# Reading a minibinder interface, one edit at a time

A tyrosine on a loop of the target offers its broad aromatic ring to a binder, beside helices carrying both hydrophobic and charged side chains. The target is an RNase H type-1 domain-containing protein from Nitrososphaerota, possibly a single domain of it, and the binder is a 92-residue minibinder. Nothing here is measured in a lab: every structure and every outcome is computed.

Target sequence: MEHELFFDGTIKKYSWVIKNESKTVHQKREHPPAYLSGGKLDVKNNEESKFISLHVGIYWGLGVFIIKDHDTVNVMCDSKNMYEILTNNKKTNSQIVNDKIYFINQLTNHRNLKINYQIIESKKNLATKSTSTDEETSVSSNSRGFV

Starting binder: SERKRRTERIALELARELLKTENVSAVARESKGVFYVEVDVTTPDGVKAYLVIPALPQPTDAQIEEEVVLAYEVFRDRVERKGLKEYRASLV

Predicted complex (target, then binder):
């Protein structure tokens, strides 16, 4: 089966959308608090949050049986910098980003996923619209003229 | 090893907290170059889970906690969406 995976994030929260021929599923999370003495990850910027969202989106999609072994995942990336990092055309010093790439590669190889990275415009990122819906609910004032 | 014991302790303590049960065991393993922790749990509702939680080769405490939370969230959502009486998963 073929899926489109959209993902987005801020320092406070992240979200993803899995879309295929049968369904569209929206999910969102807050970055977790510190639970024990280990502290929480220090998410410093939106790009780190987007990499967390990508990892979680694939992991969750497999875990809830939306994505299956041998499926194709078209990863819809709205950041050229992320795209270049994901396609091995750029390196980063971010520990969070490198750790998430490690997990993404391990997971996709172990589960025999075919991953295709694509650049999209930010306005076409379905995960951002999910985040915007939350902001609109919270603030009331912003137009949802794109509904 | 200290890495294994630390990972087992954190996974055990956090799984107990997240799943509200003492019926948890955690065993850290390394196989085929992958470091991971296996968590067996019985929830208060009687749901049995077997979680295989991948870890970085040399993880910090925060990194272990993040992966345990992710595994818990997947377990929770799988149970809620599928109504499973028993859950086994490998995400490695």

The binder's first helix meets that tyrosine, Tyr35, while its second helix runs across the site. Each candidate makes one edit to the parent sequence, meaning the best design so far.

## 1. A55W

Does A55W bind better or worse than the parent sequence? Far worse, the prediction says. In its binder loop, Ala55 only grazes target Tyr102 and Phe103. Tryptophan also brushes target Gln106 but settles against none of the three, so the loop probably takes on bulk without useful packing.

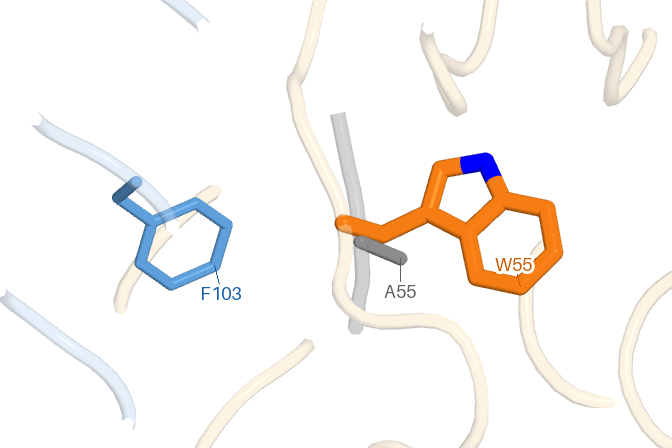
A55W near target Phe103, with the old side chain gray, the new one orange and the target's residues blue. Only one of the repeated predictions is pictured each time, with dashes for its possible hydrogen bonds; the text goes by what most predictions agree on, which may be fewer bonds.

## 2. L56G

Is binding tighter, looser or the same with L56G? Much looser, as modelled. The binder's loop residue Leu56 rests against target Asp99, Tyr102 and Phe103, whereas glycine keeps only a faint touch on Phe103. Removing the side chain likely uncovers this aromatic patch and makes the loop more flexible.

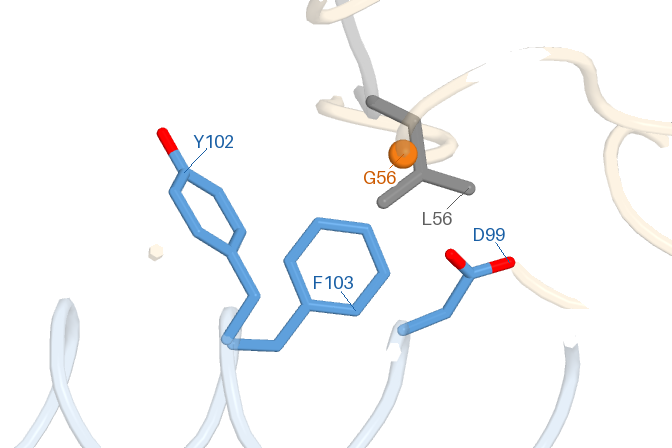
L56G with target Asp99, Tyr102 and Phe103.

## 3. P57F

Would P57F make this a worse binder or a better one? A far worse one, by prediction. Pro57, next along the binder loop, lies against target Tyr102. With phenylalanine the binder cannot be placed reliably, so its new contacts are unknown.

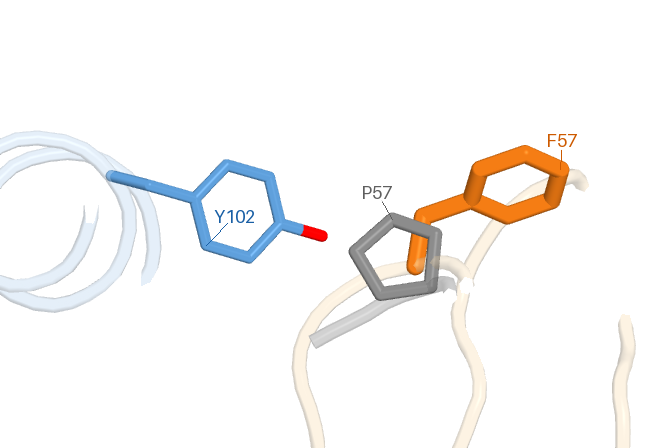
P57F laid onto the parent's pose, beside target Tyr102.

## 4. P57Q

Can P57Q out-bind the parent sequence? No, it is predicted to fall far short. Glutamine replaces the ring that meets target Tyr102, and again the binding arrangement is uncertain. Since aromatic and polar replacements both fare badly, proline's rigid backbone may be shaping the loop.

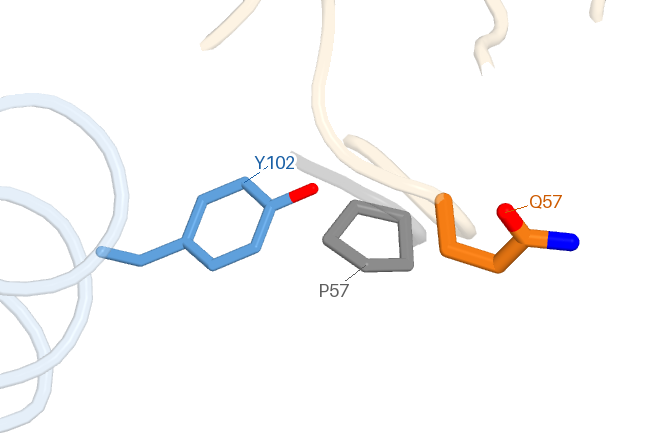
P57Q beside target Tyr102.

## 5. D77V

What is the expected effect of D77V? It is expected to diminish binding greatly. Asp77, in the binder's second helix, forms a salt bridge with target Arg29 and a hydrogen bond with target Trp60. Valine's side chain can make neither, a plausible cause, though this candidate has no dependable structure to check.

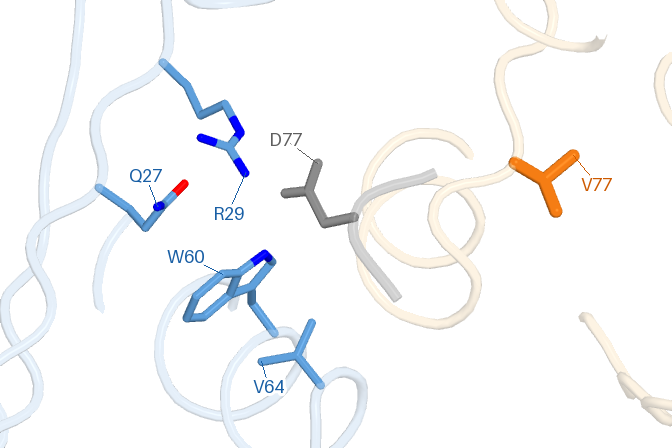
D77V laid onto the parent's pose, with target Gln27, Arg29, Trp60 and Val64.

## 6. E67F

If you order E67F, should you expect better or worse binding? Worse; predicted binding drops. Glu67, in the binder's second helix, pairs with target Lys100 and leans on target Phe103. Phenylalanine keeps the Phe103 contact but loses the salt bridge, and binder Pro54 and Pro57 lose their packing on the aromatic patch. A ring seems a poor trade for the charge.

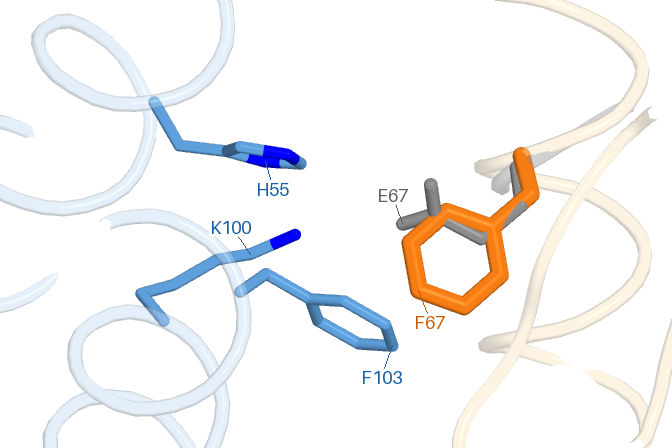
E67F with target His55, Lys100 and Phe103.

## 7. L14A

What is the verdict on L14A: tighter, looser or the same? Looser, as computed. Leu14, in the binder's first helix, sits against target Tyr35, while alanine merely skims target Leu36. Other contacts go too, including the hydrogen bond from binder Gln63 to target Asp99, so the cost may be spread across the interface.

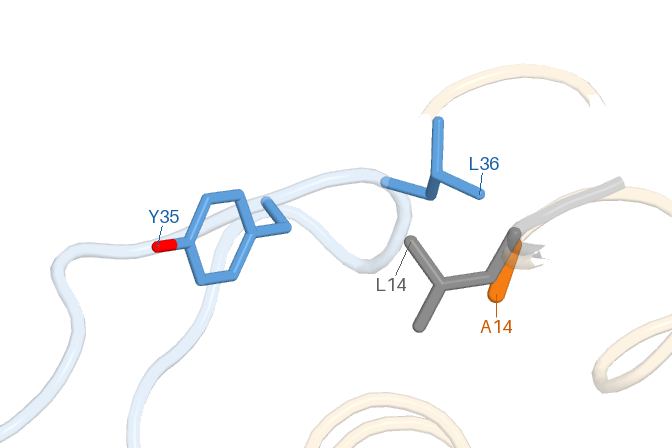
L14A with target Tyr35 and Leu36.

## 8. L56M

Suppose the edit is L56M: would binding be worse or better? The prediction is far worse. Methionine meets target Asp99, Tyr102 and Phe103 just as leucine does, so the contacts do not explain the drop. Together with the glycine candidate, it suggests that leucine's branched shape matters in this loop.

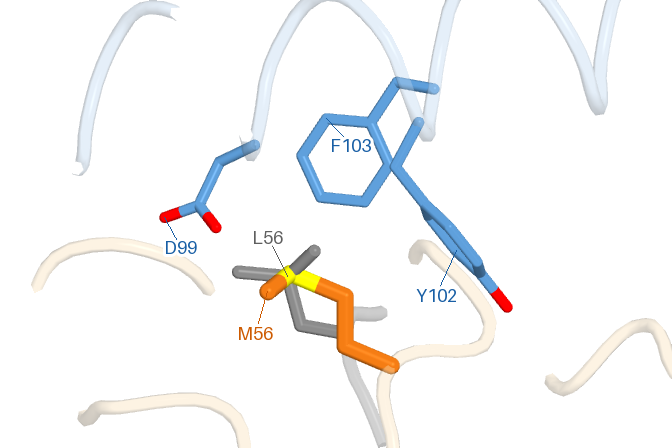
L56M with target Asp99, Tyr102 and Phe103.

## 9. L14R

Could L14R bind more strongly than the parent sequence? No, the two roughly tie in prediction. Arginine gives up leucine's contact with target Tyr35 and finds no lasting partner. Binder Glu65 lets go of target Leu36, while binder Glu66 loses its salt bridge to target Lys100 but gains packing against target Ala34 and Tyr35. Such gains may offset the losses, and the parent sequence stays.

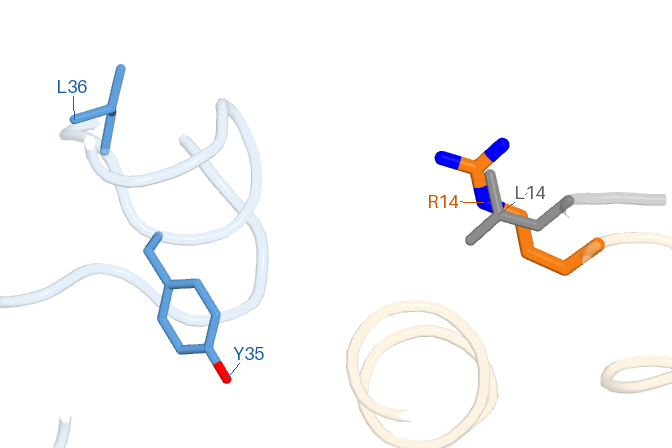
L14R with target Tyr35 and Leu36.

## 10. E65L

What should E65L do to binding? It is expected to weaken it sharply. Glu65, in the binder's second helix, lies against target Leu36 and hydrogen-bonds to its backbone. Leucine's side chain cannot make that bond and only brushes target Gly38 and Gly39. The binder shifts and its Val69 leaves target Tyr35, suggesting that glutamate helps position the helix.

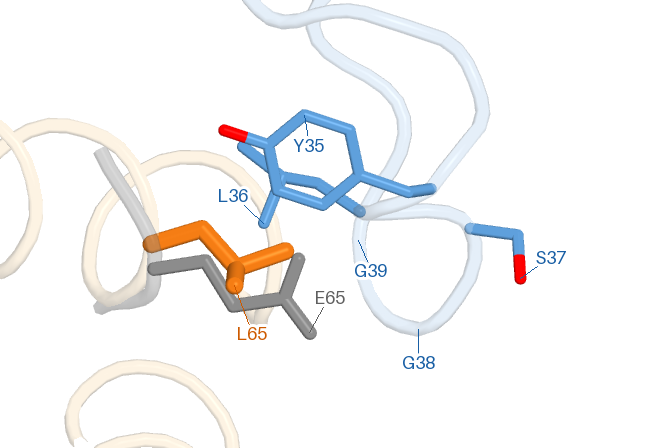
E65L with target Tyr35, Leu36, Ser37, Gly38 and Gly39.

## 11. E17L

Does the E17L candidate bind better or worse than the parent sequence? Better; predicted binding improves. Glu17, in the binder's first helix, has no consistent contact, whereas leucine lightly touches target Tyr35 and Leu36. Binder Glu65 also gains packing against Tyr35, although binder Arg78 loses a hydrogen bond to the backbone of target Gly63. A nonpolar neighbor probably suits this target loop better than a charge. E17L is carried forward.

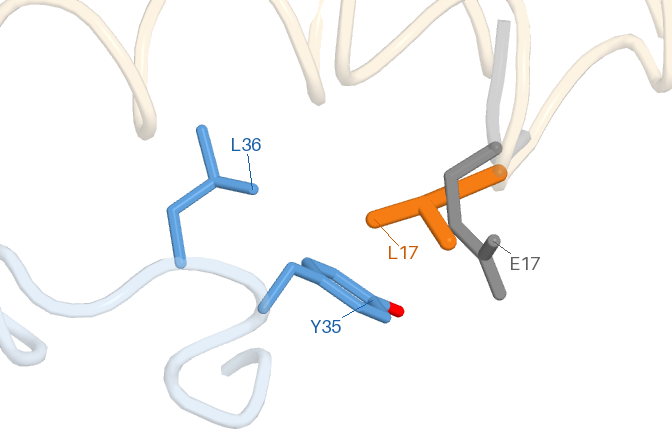
E17L with target Tyr35 and Leu36.

## 12. Y72F

Tighter, looser or the same with Y72F? About the same, as modelled. Neither ring holds a contact with the target from this spot in the binder's second helix, which may be why removing the hydroxyl matters little. The edit is not kept.

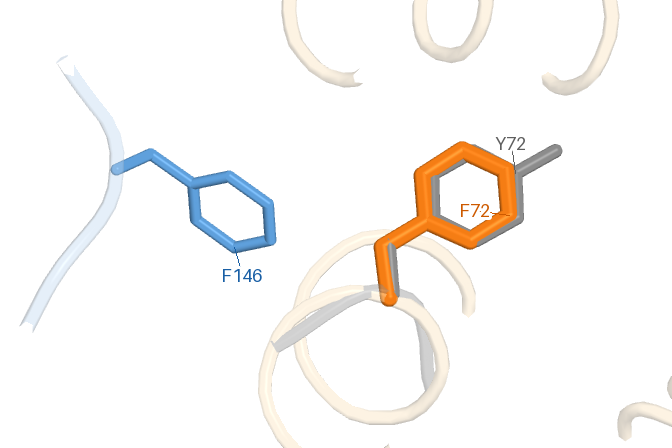
Y72F with target Phe146.

## 13. L70A

Hypothetically, would L70A help or hurt binding? It is predicted to hurt badly. Leu70, midway along the binder's second helix, nestles against target Val56 and Tyr59, but alanine scarcely reaches Val56. Binder Ala71 picks up a contact with Tyr59, apparently too little to replace the lost hydrophobic bulk.

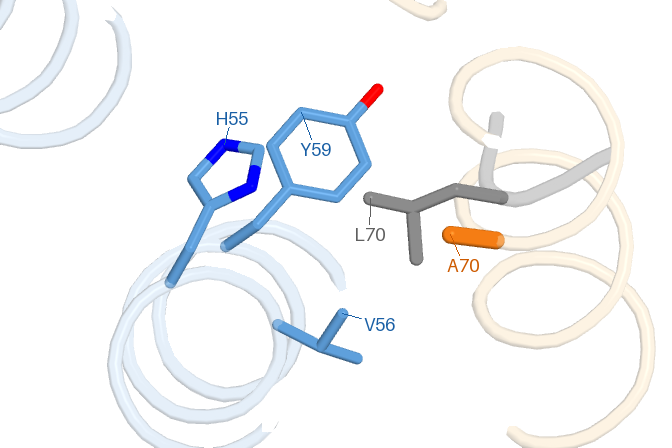
L70A with target His55, Val56 and Tyr59.

## 14. L18Y

Can L18Y hold the target more tightly than the parent sequence does? No, its computed binding falls short. Leu18, in the binder's first helix, presses on target Tyr35, and tyrosine there keeps no stable contact. The larger, more polar side chain seems unable to take leucine's place.

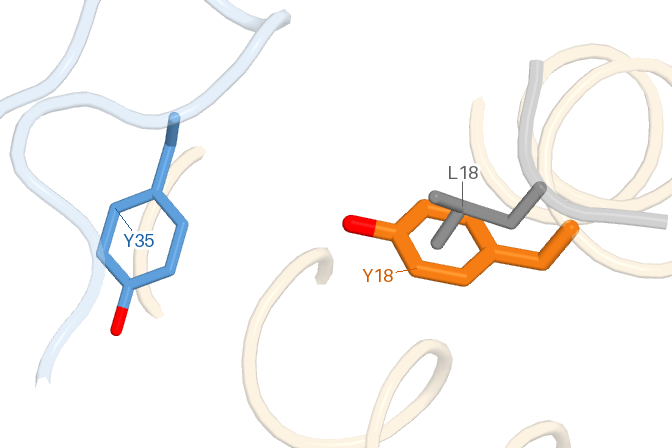
L18Y beside target Tyr35.

## 15. L14R

What effect should L14R have now that the parent sequence carries E17L? It is expected to reduce binding greatly. Here binder Leu14 lies against both target Tyr35 and Leu36. Arginine only grazes Tyr35, and binder Leu18 loses its hold on that ring. The same edit is roughly neutral alongside Glu17, so perhaps that glutamate balances the arginine's charge, while Leu17 creates a hydrophobic cluster less tolerant of it.

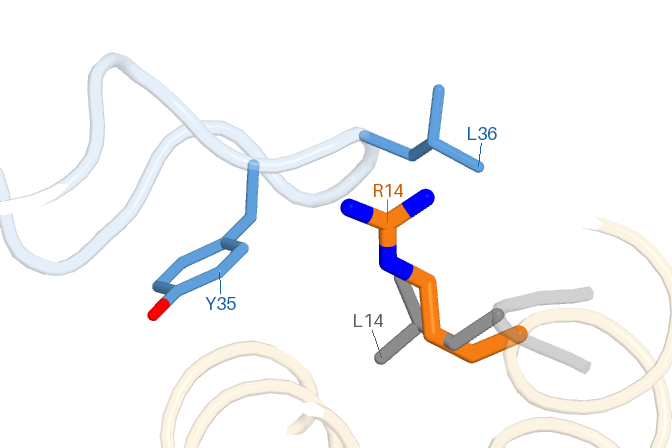
L14R beside target Tyr35 and Leu36.

## 16. L91F

If you order L91F, is binding likely to be better or worse? Better; modelled binding improves. Leu91, in a loop at the binder's C-terminal end, rests on target Tyr59. Phenylalanine keeps that contact and extends to target Gly63, although binder Arg81 leaves target Val64. Glycine's lack of a side chain plausibly leaves room for a flat ring. Arg81 also moves away from the like charge of target Lys23, which may help. L91F is carried forward.

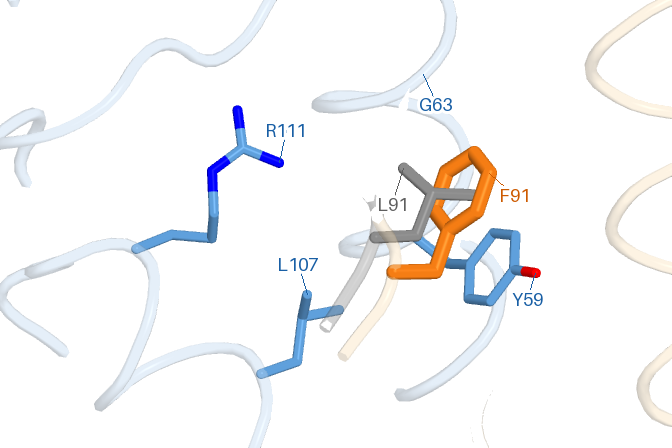
L91F with target Tyr59, Gly63, Leu107 and Arg111.

## The resulting design

The best design overall carries E17L and L91F. It is predicted to bind far better than the start, and its interface is modelled with confidence.

Final binder: SERKRRTERIALELARLLLKTENVSAVARESKGVFYVEVDVTTPDGVKAYLVIPALPQPTDAQIEEEVVLAYEVFRDRVERKGLKEYRASFV

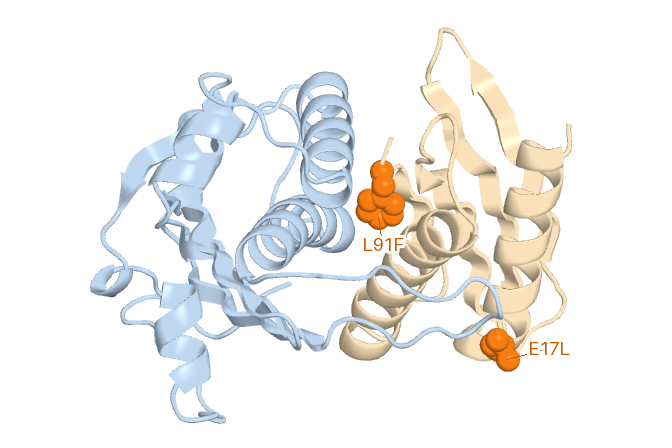
The whole final complex, with the target pale blue, the binder pale orange and the side chains changed by E17L and L91F as orange spheres.

## What this target wants from a binder

Around target Tyr35 and Leu36, the predictions favor leucines at binder positions 14, 17 and 18, with binder Glu65 hydrogen-bonding to the loop's backbone. Around target Tyr59 they favor substantial hydrophobic side chains: binder Leu70, which also covers target Val56, and binder Phe91, which reaches target Gly63. Near target Tyr102 and Phe103, they prefer the binder loop as it starts, with small Ala55, branched Leu56 and rigid Pro57. Acidic side chains are favored at binder position 67, facing target Lys100, and at position 77, facing target Arg29 and Trp60.

The predictions disfavor trading those bonded acids for hydrophobic residues, shrinking the interface leucines, or putting tyrosine at binder position 18 or tryptophan at 55. Even methionine at 56 is best avoided, as is arginine at 14 once position 17 is leucine.